# Designing a minibinder for a DUF365 domain-containing protein from Euryarchaeota

Target: MSKIVGVTYPIPKRFMDRFFKKGKDVFVKPATVWKELKPGMKFVFYQSHEDTGFVGEARIKRVVLSENPMQFFETFGDRVFLTKDELKEYMKSQERWGRRRESKKKKLWMAIELEDVKKYDKPIKPKRLVPVGGQYLRE

Starting binder: MDDEDFTVDQKREMLFELAAQKAWLEGMSKDDLRRLIKLAERVKKKSSGDDKKDLQEIIDYAKELL

The predicted pose of the binder on its target:
Amino acid sequence: MSKIVGVTYPIPKRFMDRFFKKGKDVFVKPATVWKELKPGMKFVFYQSHEDTGFVGEARIKRVVLSENPMQFFETFGDRVFLTKDELKEYMKSQERWGRRRESKKKKLWMAIELEDVKKYDKPIKPKRLVPVGGQYLRE
Amino acid sequence: MDDEDFTVDQKREMLFELAAQKAWLEGMSKDDLRRLIKLAERVKKKSSGDDKKDLQEIIDYAKELL
Repeated sequence: MSKIVGVTYPIPKRFMDRFFKKGKDVFVKPATVWKELKPGMKFVFYQSHEDTGFVGEARIKRVVLSENPMQFFETFGDRVFLTKDELKEYMKSQERWGRRRESKKKKLWMAIELEDVKKYDKPIKPKRLVPVGGQYLRE
Repeated sequence: MDDEDFTVDQKREMLFELAAQKAWLEGMSKDDLRRLIKLAERVKKKSSGDDKKDLQEIIDYAKELL
């Protein structure tokens, strides 16, 4: 019943530096379960590797959907946190599971454009561990 | 745990999406891996056919990482 105010996603530490040190600010993943994200919501970076915890936040500026996520490079260029090769491998690996569900149309992907990216001074330990795959944040 | 946010079908899709990014699975803590295994087993019980086989493959891989 609580209002959704944001999302948190587990991200391994090595990808996290792309957001905080390399200026990447577009997150990309399949969108099939994540239908409630809206501009203005909070995006909280959960470090799921070494030194686990909340390590930073941003505000969602825009969510862009596409059946061909390589198009996100046309829209956002090198702001996308994955390389073209990494995204191609991600898409290819998704074909294994899509092949078994042969009745489905192409998978829908989202790009989450972020603004006001802020790294915390210290990681904040969650009271409960973030579920695998992420979690909506509620008031 | 996640019943308010997602259906069983949605949880299944989340598990398949995670398996597609092996590096993220390999970076998970052992506690998170145990939680992933427990979720996958619950979803598998409510799944059929090829979905059950795929979920078992995910479970087996996650157990190898423990």

All structures here, and the effects of all sequence changes, are computed predictions rather than measurements.

## Step 1

Q: True or false: the D2S, L36V variant is predicted to bind about as well as the starting design, our first reference.

A: True, so the reference stays. Ser2, in the binder's opening loop, gives up Asp2's packing on target Pro131. In helix 3, the smaller Val36 still reaches target Val132, apparently preserving that hydrophobic contact.

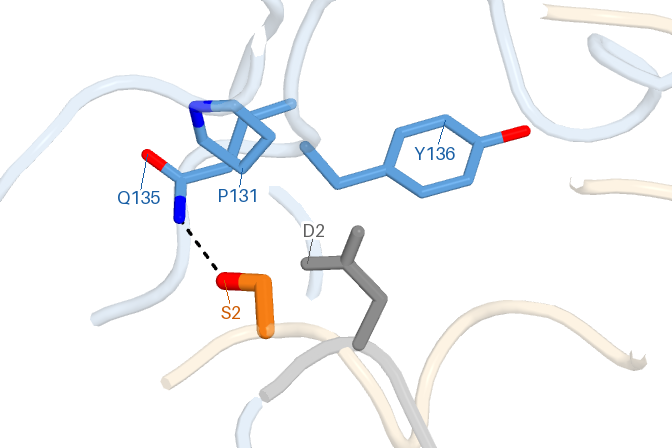
D2S near target Pro131, Gln135 and Tyr136, with the old side chain gray, the new orange and target residues blue. Each close-up shows one of several predicted models, with close polar atoms joined by dashes; the discussion ignores those that don't recur across predictions.

## Step 2

Q: How would you characterise the impact of Q21N and K22R on the modelled bound state?

A: It is greatly stabilised, and this becomes the reference. The binder's loop residue Asn21 lies against target Tyr90, as Gln21 did, while position 22 in helix 2 makes no lasting contact before or after. These contacts leave the gain unexplained.

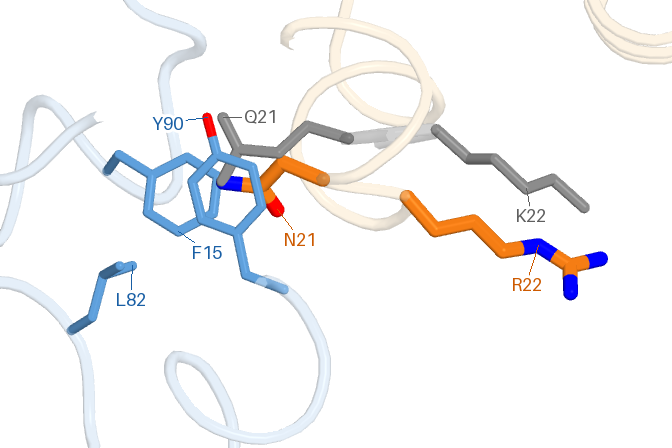
Q21N and K22R beside target Phe15, Leu82 and Tyr90.

## Step 3

Q: How does the D3N, G27A variant compare with the reference in predicted affinity?

A: It outperforms the reference and replaces it. Unlike Asp3, the binder's Asn3 rests on target Pro131 and hydrogen-bonds to the Gly134 backbone. Gly27 only grazed target Pro12, whereas Ala27 meets Pro12, Arg14 and Phe15. Its methyl group may fill a gap and steady helix 2, though either change could be responsible.

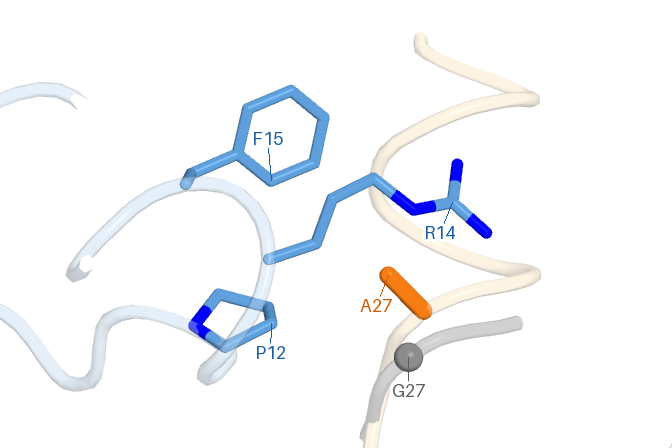
G27A beside target Pro12, Arg14 and Phe15.

## Step 4

Q: True or false: A19P with I58V leaves predicted binding about the same.

A: False; it is far worse, and the reference stays. The binder's Ala19 (helix 1) and Ile58 (helix 4) both touch target Trp97. Pro19 loses that contact and the shorter Val58 scarcely keeps it. Proline, lacking a backbone NH, may also distort the helix.

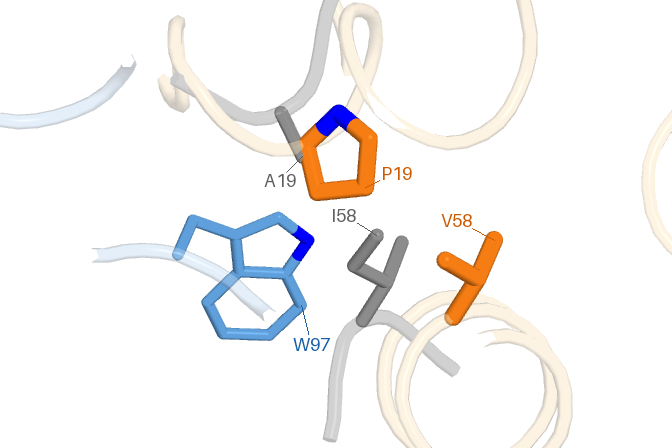
A19P and I58V beside target Trp97.

## Step 5

Q: What do E13M and M28L do to the modelled bound state?

A: They destabilise it, so both are dropped. In helix 1, neutral Met13 keeps Glu13's contact with target Thr32 but loses Val33 and the salt bridge to Lys107, a plausible cost. The binder's loop position 28 hardly touches the target either way.

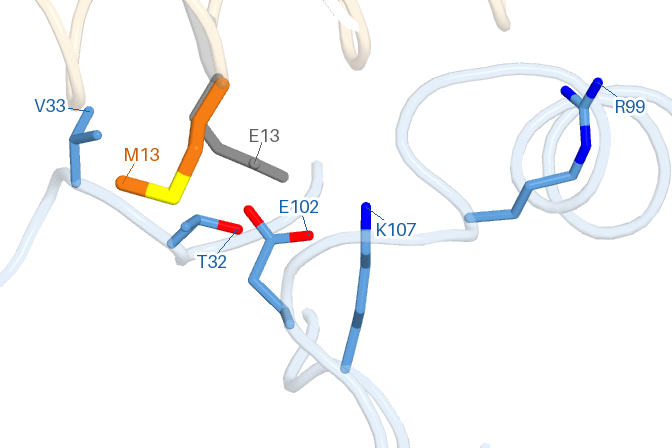
E13M near target Thr32, Val33 and Lys107.

## Step 6

Q: Where does the D5E, W24F variant stand against the reference in predicted affinity?

A: It falls short and is discarded. The binder's Glu5 keeps Asp5's salt bridge to target Arg138 but loses the hydrogen bond to the Tyr136 backbone. In helix 2, Phe24 still meets target Ile11, Pro12, Phe15 and Phe81, but not Phe27. The smaller ring may underfill this hydrophobic site.

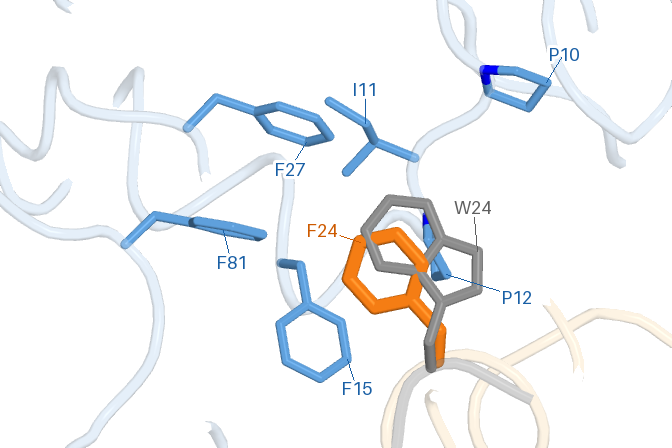
W24F among target Ile11, Pro12, Phe15, Phe27 and Phe81.

## Step 7

Q: True or false: the E17D, A27S variant and the reference are predicted to bind about equally.

A: True, and the reference stands. In helix 1, Asp17 trades Glu17's hydrogen bond to target Thr32 for one to Gln94 and a salt bridge to Lys29. The binder's Ser27 keeps target Pro12 and Arg14 but loses Phe15. Gains and losses may cancel.

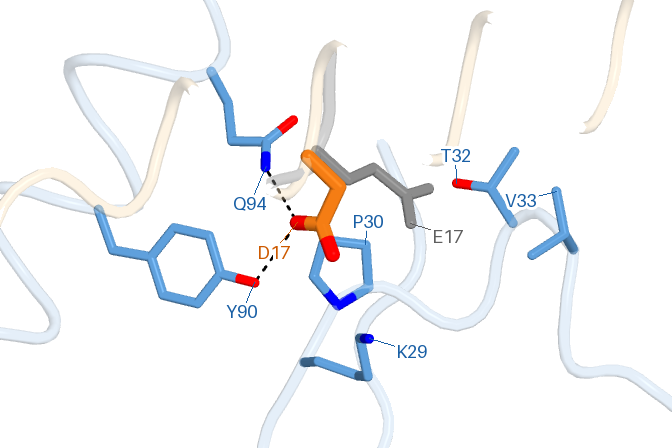
E17D near target Lys29, Thr32, Tyr90 and Gln94.

## Step 8

Q: How would you describe the effect of F6L and A19D on the modelled bound state?

A: It is strongly destabilised, and neither change is kept. In the opening loop, Leu6 retains Phe6's contacts with target Val33 and Trp34 but loses Tyr136. The binder's Asp19 still touches target Trp97, but puts a charge where a methyl group sat, which is probably unfavourable.

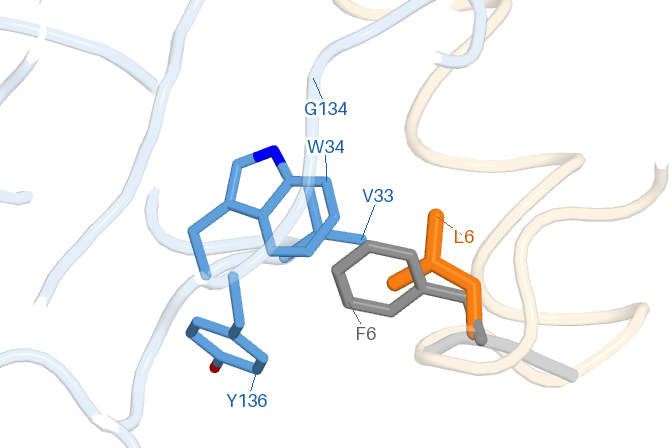
F6L beside target Val33, Trp34 and Tyr136.

## Step 9

Q: How does predicted affinity with R12I, F16Y, E17D and E26R compare with the reference?

A: It is higher, making this the new reference. In helix 1, Ile12 reaches target Arg101, which Arg12 did not, and Tyr16 adds Trp97 and Arg101 to Phe16's contact with Gly98. The binder's Asp17 gains a hydrogen bond to target Gln94 and a salt bridge to Lys107. In helix 2, Arg26 pairs with target Glu89, where Glu26 made no lasting contact. Better charge matching may help, but no single change can be credited.

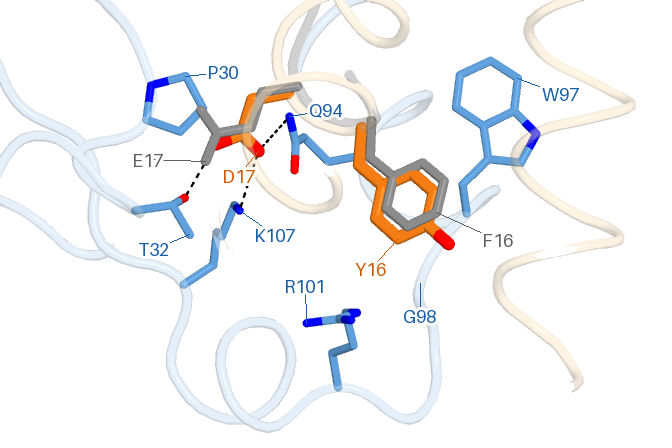
E17D and F16Y near target Gln94, Trp97, Arg101 and Lys107.

## Step 10

Q: True or false: N3T, D17S, M28L and E57L together leave predicted binding about level.

A: False; it is much worse, and the reference stays. The binder's Thr3 loses target Pro131 and Gly134, and Ser17 loses the bonds to Thr32, Gln94 and Lys107. In helix 4, Leu57 still touches target Trp97 but lacks Glu57's hydrogen bond to it and salt bridge to Arg96. Leu28 remains peripheral. The lost polar links probably add up.

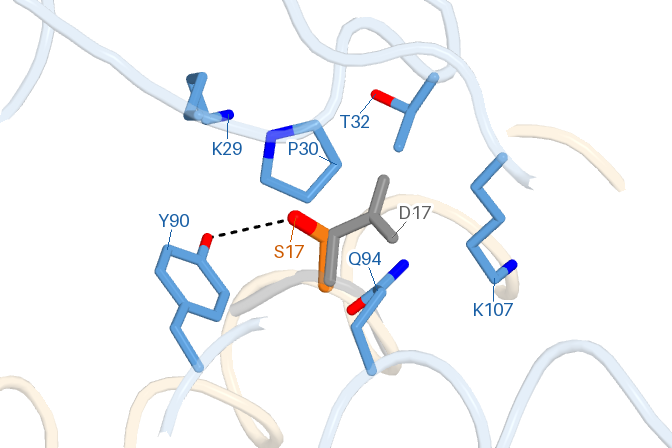
D17S near target Thr32, Tyr90, Gln94 and Lys107.

## Step 11

Q: How do A20H, R35Q, D54E and I58V affect the modelled bound state?

A: They destabilise it greatly and are dropped. In helix 1, His20 loses Ala20's contact with target Tyr90 and reaches Trp97, perhaps being too bulky. In helix 4, Glu54 leaves target Trp97 and Gly98 for Arg100, and Val58 also loses Trp97. A new hydrogen bond from the binder's Gln35 to the target's Val132 backbone does not compensate.

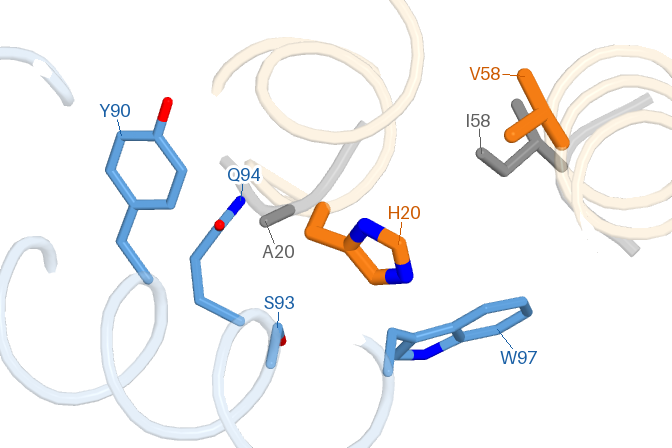
A20H and I58V near target Tyr90, Ser93, Gln94 and Trp97.

## Step 12

Q: How does the N21Q, W24P variant compare with the reference in predicted affinity?

A: It falls far short and is discarded. The binder's Gln21 still touches target Tyr90, but Pro24 abandons Trp24's whole hydrophobic site and only brushes target His49. That loss is a likely cause, although N21Q also undoes part of step 2.

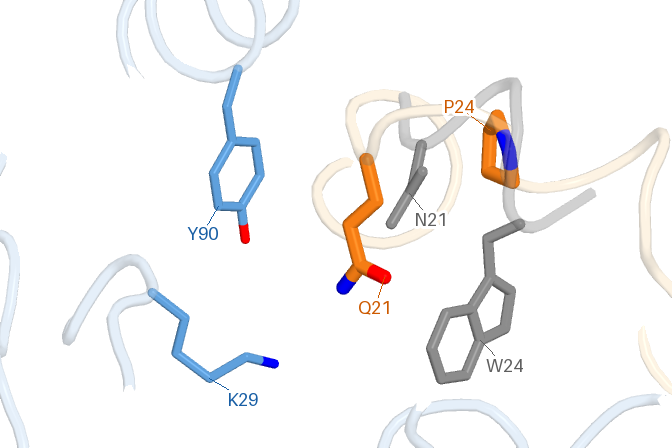
W24P and N21Q near target Lys29 and Tyr90, with the old binder laid onto the new pose.

## Step 13

Q: True or false: the A19W, R22E, A27E, D32E variant is predicted to match the reference.

A: False; it is worse, and the reference stays. The binder's Trp19 leaves target Trp97 for a patch including Phe15 and Tyr90, suggesting a shifted fit. Glu22 loses the contacts Arg22 now makes with target Glu89 and Ser93, possibly through repulsion by Glu89. The binder's Glu27 bridges to target Arg14 but loses Pro12 and Phe15, while Glu32 in helix 3 moves its hydrogen bond from target Ser48 to His49.

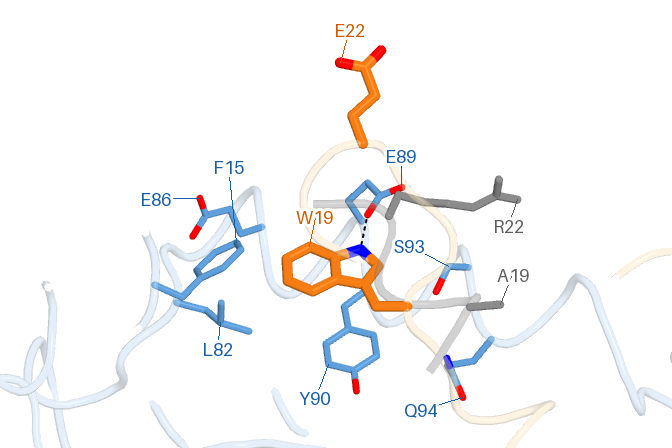
A19W and R22E near target Phe15, Glu89, Tyr90 and Ser93.

## Step 14

Q: What is the impact of D9N, M14V, A20V and L36D on the modelled bound state?

A: It is severely destabilised, so the reference stands. The variant cannot be placed reliably, leaving its contacts unknown. In the reference, Asp9 pairs with target Arg101, Met14 touches Val33 and Gly133, Ala20 sits against Tyr90, Ser93 and Gln94, and Leu36 meets Val132. Disturbing all four may be too much.

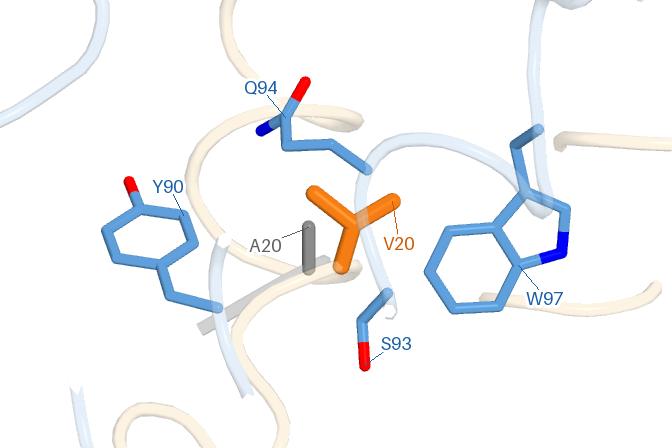
A20V near target Tyr90, Ser93, Gln94 and Trp97, with the variant laid onto the earlier design's pose.

## Step 15

Q: Where does the D9S, L36K variant stand in predicted affinity?

A: It is far below the reference and is dropped. In helix 1, Ser9 loses Asp9's salt bridge to target Arg101. The binder's Lys36 still touches target Val132, but its charge probably suits that nonpolar neighbour less than leucine or valine does.

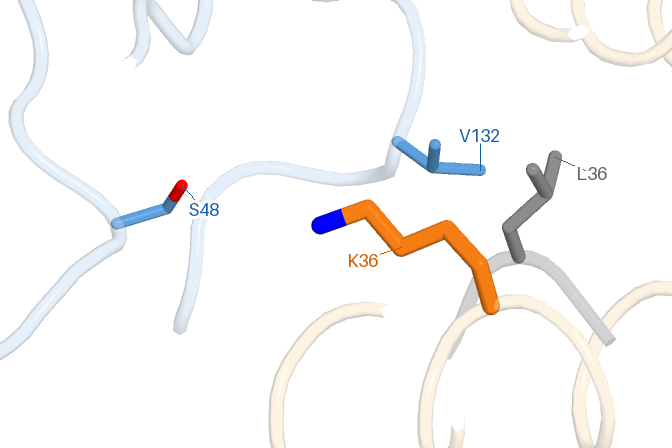
L36K near target Ser48 and Val132.

## Step 16

Q: True or false: A19P with R22Y leaves predicted binding about unchanged.

A: False; it is far worse, and the reference stays. The binder's Pro19 moves from target Trp97 to Tyr90, and Tyr22 loses Arg22's contacts with target Glu89 and Ser93. As in step 4, proline may disturb helix 1.

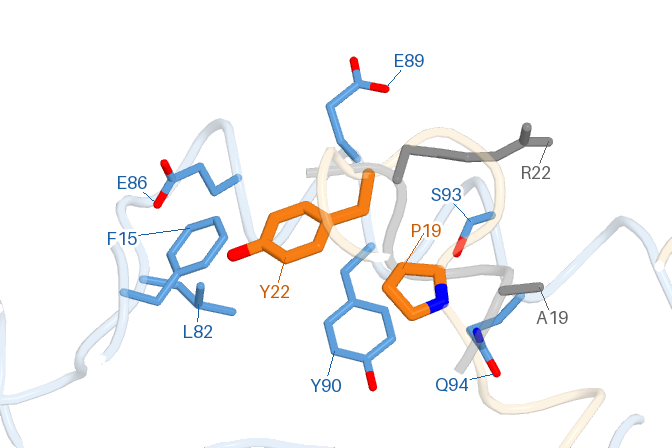
R22Y and A19P near target Glu89, Tyr90 and Ser93.

## What the predictions favour

The best design, from step 9, carries D3N, R12I, F16Y, E17D, Q21N, K22R, E26R and G27A. It is predicted to bind far better than the start, with a confidently modelled interface.

Final binder: MDNEDFTVDQKIEMLYDLAANRAWLRAMSKDDLRRLIKLAERVKKKSSGDDKKDLQEIIDYAKELL

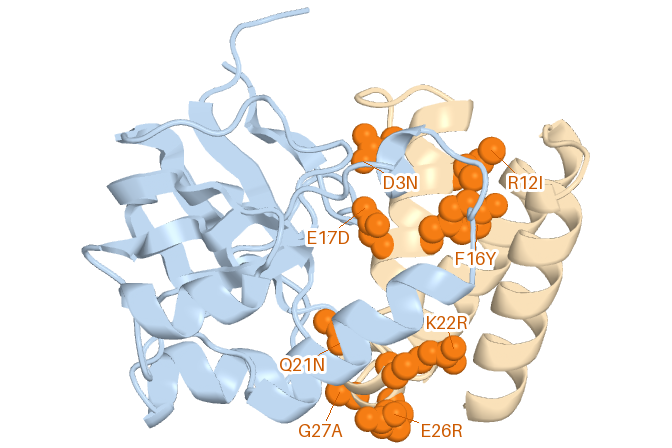
The final complex, with the target pale blue, the binder pale orange and side chains that differ from the start as orange spheres.

Because changes always come in groups, each preference is an inference. The predictions favour binder aromatics at three sites: Trp24 in the hydrophobic patch around target Phe15 and Phe27, Phe6 against target Trp34 and Tyr136, and Tyr16 beside target Trp97. They favour small Ala19, Ala20 and Ala27 where the helices lie close, Ile58 against target Trp97, and leucine or valine at 36 against target Val132.

Around these, they favour acidic binder residues at 5, 9, 13, 17 and 57, facing the target's arginines and lysines, with Arg22 and Arg26 near target Glu89. Asn3 and Asn21 suit the binder's loops. The changes to avoid are proline at 19 or 24, bulk at 19 or 20, charge at 19 or 36, smaller side chains at the aromatic positions 6 and 24, and removal of the acids that form salt bridges.